The target is the ATP-dependent Clp protease adaptor ClpS from Acuticoccus.

Target sequence: MTTDTTATPELKTATKPKAERPKLHKVLLLNDDYTPREFVVRVLKAVFRIGGETAHTIMMTAHQKGACVVSVYPAQVAETKANEANAMAQDAGHPLQFTTEPEE

Starting nanobody, numbered sequentially along the chain: QVQLVETGGGLVQAGGSLRLSCAASGRTFSTLMMAWFRQAPGTEREFVALINPDGSAYYADSVKGRFVISRDNDKNMAYLQMNSLKSEDTAIYYCGAIPIRPRGGGVYEILKLYWGQGTQVTVSS

Co-folded model of the target and the binder:
């Protein structure tokens, strides 16, 4: 007999989340040899509100080294920002990708 | 902490050449990425060129083929050779220094951007 409890927020297994500090996540820009550089910079400025100097530097670092940290946010915000940036790239037909991972 | 001093700016006729120098101190120069940015009146500061510790270089499209960035690690110097200058190259040119740190898995992080005070380049027609 399997447990009759569900693994989700059911009464038997439900826990009230304790107020915790938000978990921080990095947003990463992945290397991409095909997306135009000025488009990458435009996304960094528009979605992440990064100044032009920093945006160019992030783009060039990712290009040269493989991937570069864009910024750090609470996990939900990081995911939303990455999704927005990826959507802009998809709409423009570019393979540009941003990912998230825990700050640790 | 990095301190940067640009020199070599001035007035030059269109079609002419100018060489900017950037003296760096305060950290091991040979581990820094070095860059040049510029700012014309009424505009945001824009990327011009970047050079890695190993000497590999990257350029904005507007200057590719006309400008050459270089470095001398023994003298803690970065340079920007500007050829075939145009009036639209008129700007304050800023040297930048960029320490980076590997985060593992091929991921890097920019620790900080350091800037000099800038040097004026004016290209007359």
């Amino acid at each position: 007999m399997t447990t009759d409890t569900t693994a989700t927020p059911e009464l038997k297994t439900a826990t009230k989340p304790k107020a915790e500090r938000p978990k921080l996540h990095k947003v990463l820009l992945l290397n991409d040899d095909y997306t135009p550089r000025e488009f990458v910079v435009r996304v960094l400025k528009a979605v992440f509100r990064i100044g032009g100097e920093t945006a160019h530097t992030i783009m060039m670092t990712a290009h040269q080294k493989g991937a570069c940290v864009v910024s750090v946010y609470p996990a939900q915000v990081a995911e939303t920002k990455a999704n927005e940036a990826n959507a802009m790239a998809q709409d423009a037909g570019h393979p540009l990708q941003f990912t998230t991972e825990p700050e640790e | 902490q990095v301190q940067l001093v640009e020199t070599g700016g001035g007035l030059v006729q269109a079609g002419g050449s100018l060489r900017l120098s950037c003296a760096a101190s305060g950290r091991t120069f040979s581990t820094l990425m070095m860059a040049w940015f510029r700012q014309a009146p009424g505009t945001e500061r824009e990327f011009v060129a970047l050079i890695n510790p190993d000497g590999s270089a990257y350029y904005a499209d507007s200057v590719k083929g006309r400008f050459v960035i270089s470095r001398d690690n023994d003298k803690n110097m970065a340079y920007l050779q500007m050829n075939s200058l145009k009036s639209e190259d008129t700007a304050i040119y800023y040297c930048g220094a960029i320490p980076i740190r590997p985060r593992g898995g091929g991921v890097y992080e920019i620790l900080k951007l350091y800037w000099g005070q800038g040097t004026q380049v004016t290209v007359s027609s």

Every structure and binding outcome here comes from computation, and none has been measured.

## Variant 1

Binder Ile98, in CDR3, rests against Thr57 on a target helix. What does p.Ile98Tyr do?

Prediction: The calculation strongly disfavors it and finds no reliable binding mode. The ring may be too bulky to fit against the helix.

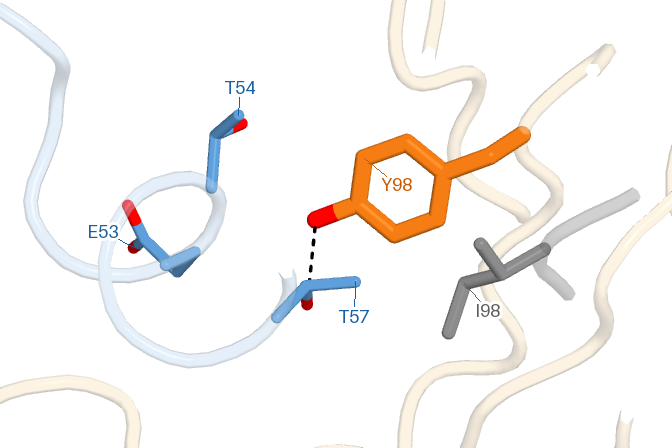
Substitution p.Ile98Tyr, old side chain gray and new orange, with target Glu53, Thr54 and Thr57 in blue. In every panel, a dashed line is a polar contact in that particular model; the text goes by what most predictions agree on, which may be fewer bonds.

## Variant 2

Binder Asn52 hydrogen-bonds to target Gln64, Ile98 meets target Thr57, Gly106 pairs backbones with target Ala67, and Val107 touches target Leu28 and Ala67. How do p.Asn52Tyr, p.Ile98Val, p.Gly106Asn and p.Val107Phe fare together?

Prediction: They score far below the parent sequence. With no dependable model of the complex, no single substitution can be blamed.

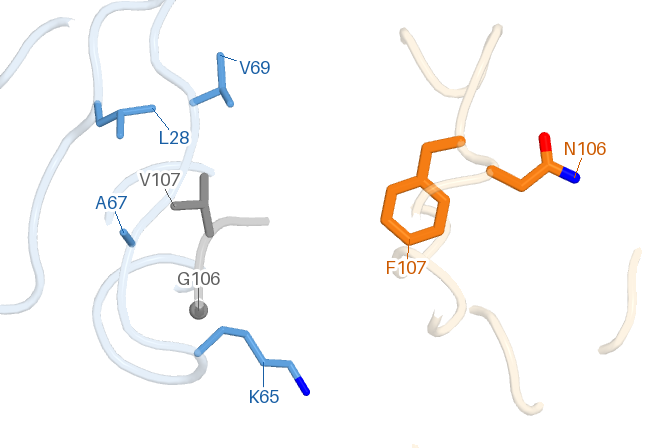
Substitutions p.Val107Phe and p.Gly106Asn, overlaid on the parent pose, with target Leu28, Lys65, Ala67 and Val69.

## Variant 3

What if p.Ile98Arg and p.Val107Tyr enlarge the binder side chains that meet target Thr57 and the target strand residues Leu28 and Ala67?

Prediction: The variant is predicted to bind much worse, and its placement is uncertain. One or both sites may need a compact aliphatic residue.

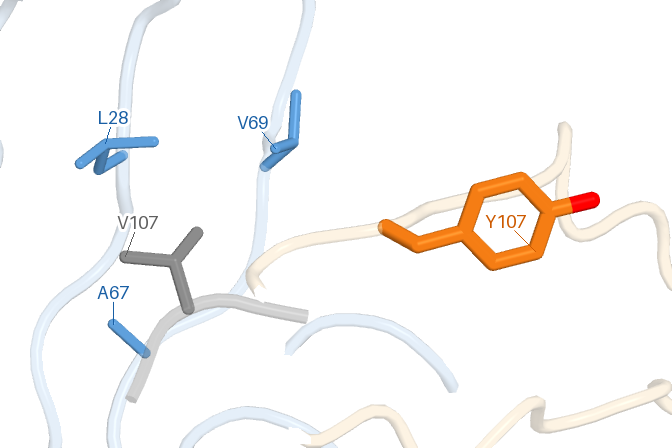
Substitution p.Val107Tyr, overlaid on the parent pose, with target Leu28, Ala67 and Val69.

## Variant 4

Binder Arg103 lies near the like charge of target Lys26, and binder Ile110 touches target Thr57, Ile58 and Cys68. What happens when p.Arg103Ser and p.Ile110Val join p.Ile98Val, at target Thr57, and p.Val107Trp, at target Leu28 and Ala67?

Prediction: Predicted affinity is far lower, with no convincing complex. An aromatic residue at binder position 107 is again a suspect, but position 98 has changed alongside it each time.

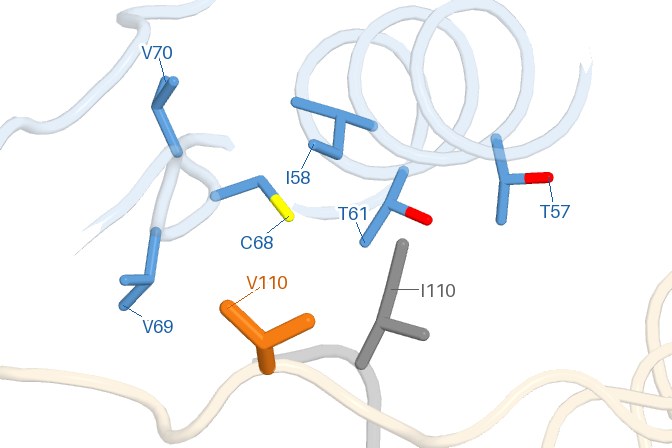
Substitution p.Ile110Val, overlaid on the parent pose, with target Thr57, Ile58, Thr61, Cys68, Val69 and Val70.

## Variant 5

Binder Ile100, in CDR3, grazes target Lys65. What follows from p.Ile100Ser?

Prediction: It is predicted to be strongly deleterious, leaving the binding mode unresolved. So light a contact does not explain this; perhaps the hydrophobic side chain supports the loop's shape.

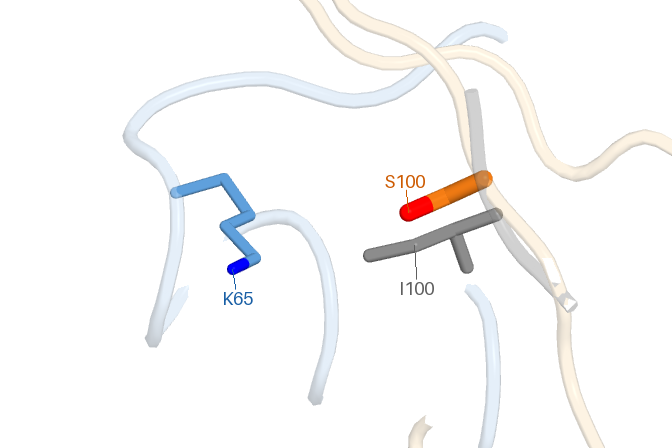
Substitution p.Ile100Ser with target Lys65.

## Variant 6

And p.Ile100Glu, which replaces the same isoleucine with a negative charge near target Lys65?

Prediction: It scores below the parent sequence and cannot be placed reliably. Any attraction to the lysine apparently fails to make up for the lost hydrophobic side chain.

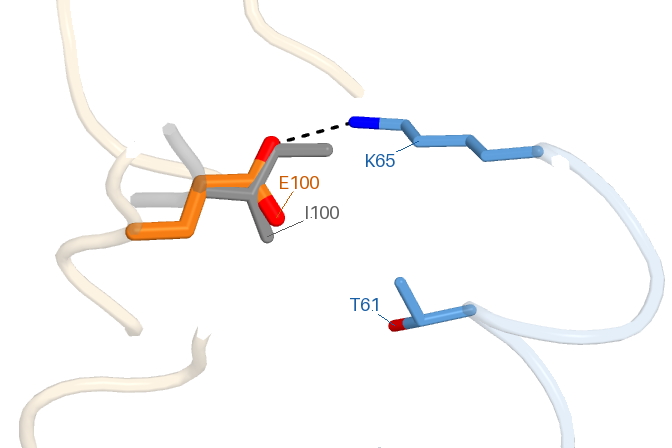
Substitution p.Ile100Glu with target Thr61 and Lys65.

## Variant 7

Binder Leu50 brushes target Met60 and Gln64, and Gly106 bonds to the backbone of target Ala67. Binder Ile110 meets target Thr57, Ile58 and Cys68, while Leu113 meets target Glu53 and Thr54. What comes of p.Leu50Asp, p.Gly106Lys, p.Ile110Leu and p.Leu113Phe?

Prediction: The set is heavily disfavored, and no trustworthy pose emerges. A charge beside the methionine or crowding along the helix could be responsible.

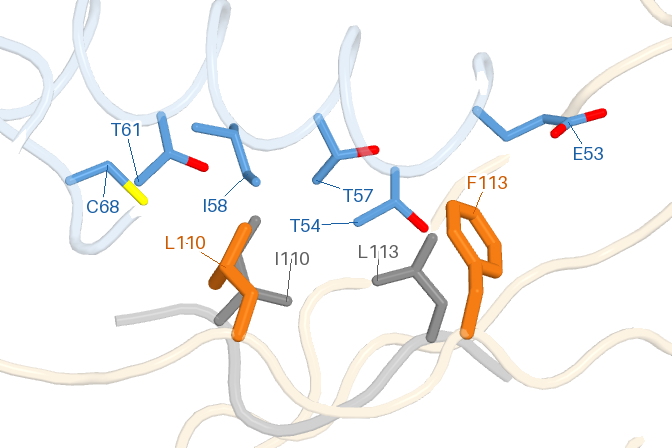
Substitutions p.Ile110Leu and p.Leu113Phe with target Glu53, Thr54, Thr57, Ile58, Thr61 and Cys68.

## Variant 8

Binder Tyr58, in CDR2, lies across target Met60, His63 and Gln64. What does removing its ring with p.Tyr58Val do?

Prediction: The change is predicted to be neutral and is not kept. Valine still reaches target Met60 and Gln64, binder Phe47 gains contact with that methionine, and binder Arg103 bonds to the backbone of target Glu103. The ring appears dispensable.

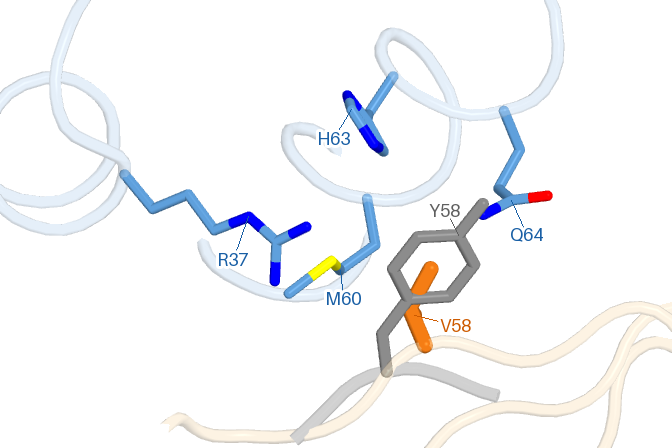
Substitution p.Tyr58Val with target Arg37, Met60, His63 and Gln64.

## Variant 9

Binder Arg103 neighbors target Lys26, and binder Leu113 touches target Glu53 and Thr54. What if they exchange identities through p.Arg103Leu and p.Leu113Arg?

Prediction: The variant scores about level with the parent sequence, which stays. Leu103 leans on target Lys26, while Arg113 touches and hydrogen-bonds to target Thr54. The two effects may be small, or may cancel.

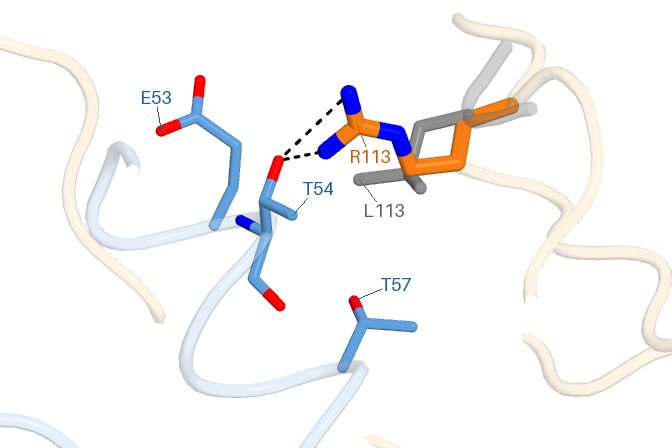
Substitution p.Leu113Arg with target Glu53, Thr54 and Thr57.

## Variant 10

Substitution p.Leu113Ile moves the branch point of the binder side chain against target Glu53 and Thr54. How does the calculation respond?

Prediction: It favors this variant, which becomes the parent sequence. Ile113 meets target Thr54 and Thr57, although binder Gly106 loses its backbone bond to target Ala67. Branching nearer the backbone may fit this helical surface better.

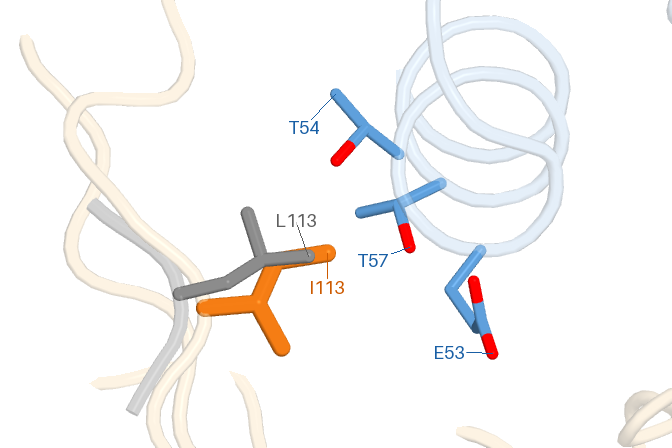
Substitution p.Leu113Ile with target Glu53, Thr54 and Thr57.

## Variant 11

What about the reverse exchange, p.Ile100Leu, where the binder's isoleucine lightly touches target Lys65?

Prediction: Predicted affinity is essentially unchanged, so the parent sequence stands. Leu100 rests on target Thr61. Set beside serine and glutamate, this suggests that hydrophobic character matters here more than branching.

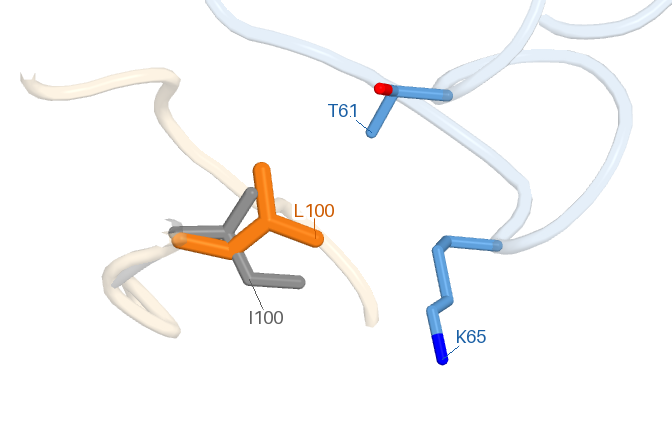
Substitution p.Ile100Leu with target Thr61 and Lys65.

## Variant 12

Binder Leu50 skims target Met60 and Gln64, and binder Glu109 lies against target Val69. How do p.Leu50His and p.Glu109Ile fare?

Prediction: The pair is predicted to bind far worse, with no settled pose. Either the leucine or the glutamate may matter more than its contacts suggest.

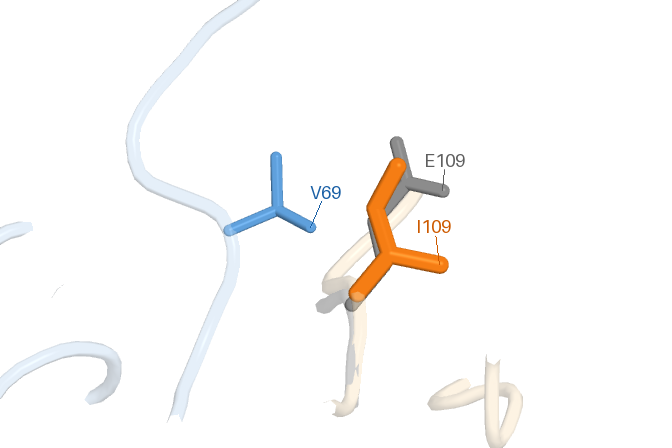
Substitution p.Glu109Ile with target Val69.

## Variant 13

Binder Arg103, still near target Lys26, now forms a salt bridge with target Glu103. Binder Ile110 contacts target Thr57, Ile58 and Cys68. What do p.Arg103Leu and p.Ile110Val do together?

Prediction: They score above the parent sequence, and both are carried forward. Leu103 lies against target Lys26, and Val110 keeps only target Thr57. Binder Asn52 gains packing against target Gln64, as does Ile100 against target Thr61 and Lys65, while Ile113 leaves target Thr54. Less charge repulsion or a reseating of CDR3 could explain the gain.

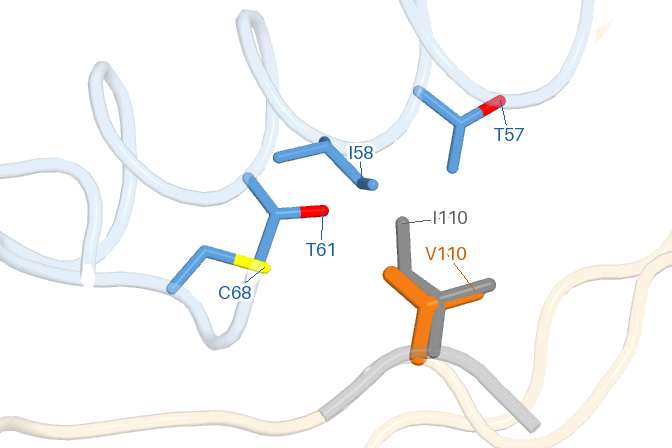
Substitution p.Ile110Val with target Thr57, Ile58, Thr61 and Cys68.

## Variant 14

Binder Pro53 and Asp54, in CDR2, have no lasting target contact. Binder Ile100 meets target Thr61 and Lys65, and Gly106 again pairs backbones with target Ala67. What follows from p.Pro53Asp, p.Asp54Glu, p.Ile100Leu and p.Gly106Arg?

Prediction: Predicted affinity is higher, and all four enter the parent sequence. Asp53 forms a salt bridge with target Lys65, which binder Glu54 just reaches, while Leu100 and Arg106 preserve their predecessors' contacts. The new charge pair is a plausible cause, though this variant does not isolate it.

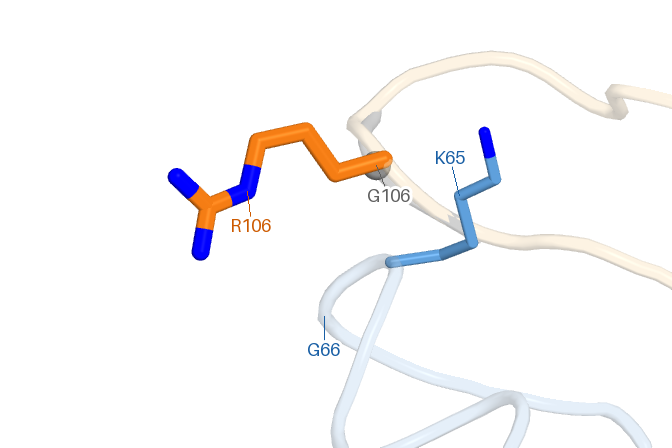
Substitution p.Gly106Arg with target Lys65 and Gly66.

## Variant 15

Binder Asn52 both touches and hydrogen-bonds to target Gln64. What does shortening it with p.Asn52Ser do?

Prediction: It is predicted to be beneficial and is kept. Serine retains both interactions, and binder Glu54 gains a salt bridge with target Lys65, although binder Tyr59 and Asp61 lose their bonds to target Arg37. The smaller residue may let CDR2 settle toward the lysine.

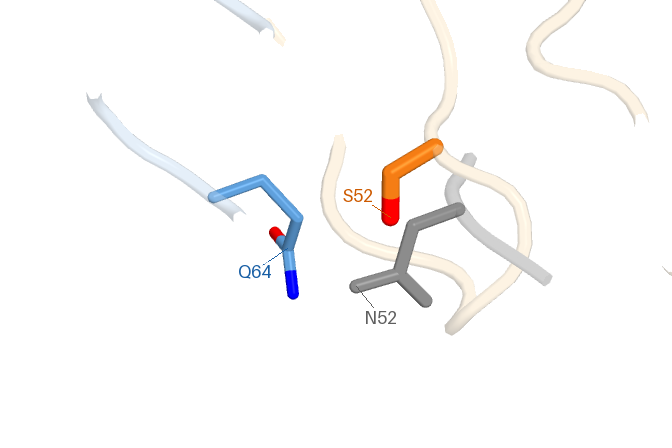
Substitution p.Asn52Ser with target Gln64.

## Variant 16

Binder Leu50 now sits against target Met60, and binder Ser56 hydrogen-bonds to target Gln64. What is the effect of p.Leu50Lys with p.Ser56Thr?

Prediction: The calculation disfavors the pair. Lys50 still meets target Met60, but Thr56 makes no consistent contact. The lost hydrogen bond, a charge beside the methionine, or both may account for this.

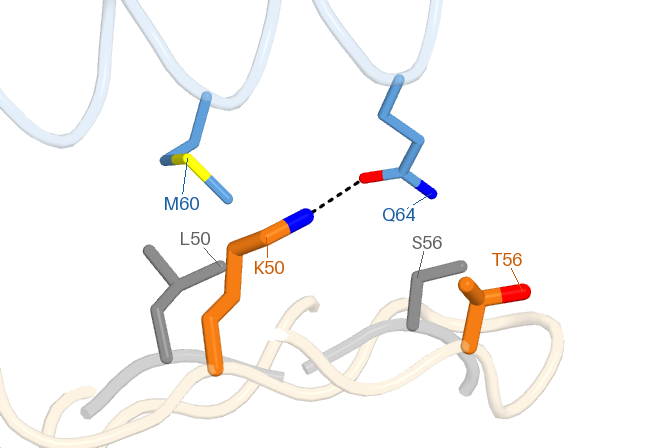
Substitutions p.Leu50Lys and p.Ser56Thr with target Met60 and Gln64.

## Variant 17

Binder Asp53 pairs its charge with target Lys65. What happens when p.Asp53Trp puts a broad aromatic surface there?

Prediction: The variant is predicted to bind worse and is dropped. Trp53 finds no steady partner, and binder Ser52 loses its packing against target Gln64. This supports a contribution from the salt bridge, though tryptophan's bulk may also hurt.

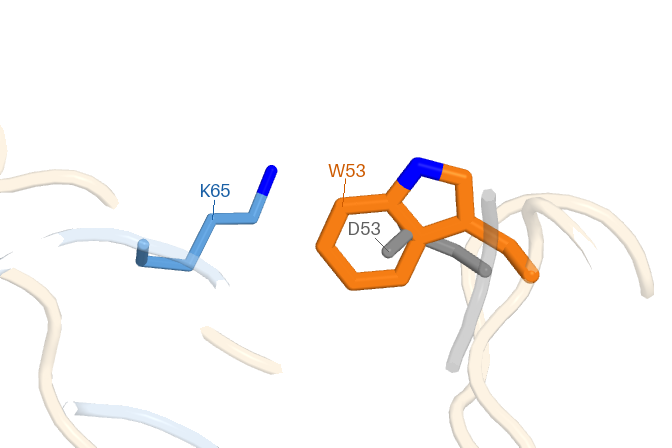
Substitution p.Asp53Trp with target Lys65.

## What the predictions favor

The best design is variant 15, predicted to bind far better than the start and modelled with a confident interface. It carries p.Asn52Ser, p.Pro53Asp, p.Asp54Glu, p.Ile100Leu, p.Arg103Leu, p.Gly106Arg, p.Ile110Val and p.Leu113Ile.

Final sequence: QVQLVETGGGLVQAGGSLRLSCAASGRTFSTLMMAWFRQAPGTEREFVALISDEGSAYYADSVKGRFVISRDNDKNMAYLQMNSLKSEDTAIYYCGAIPLRPLGGRVYEVLKIYWGQGTQVTVSS

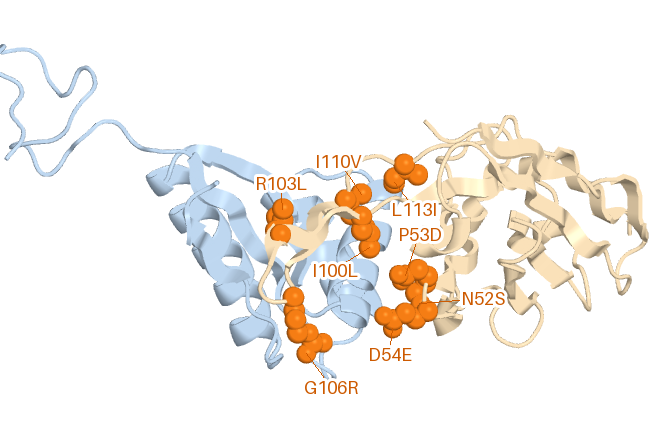
The final complex, target pale blue and binder pale orange, with side chains that differ from the start as orange spheres.

Along the target helix, the predictions favor aliphatic CDR3 residues: Ile98, Val110 and Ile113 around target Thr57, and leucine or isoleucine at position 100 against target Thr61 and Lys65. Binder framework residues Phe37, Arg45, Phe47 and Trp115 cover target Glu53 and His56. At the target strand, binder positions 106 and 108 supply backbone hydrogen bonds to Ala67 and, from 108, to Val69, while binder Val107 meets target Leu28.

In CDR2, the favored design has serines at 52 and 56 bonding to target Gln64, acidic residues at 53 and 54 facing target Lys65, and Leu50 against target Met60.

The predictions argue against tyrosine at binder position 98, serine or glutamate at 100, and tryptophan at 53. Aromatics at 107 and polar or charged residues at 50 also look risky, although they appear only alongside other substitutions.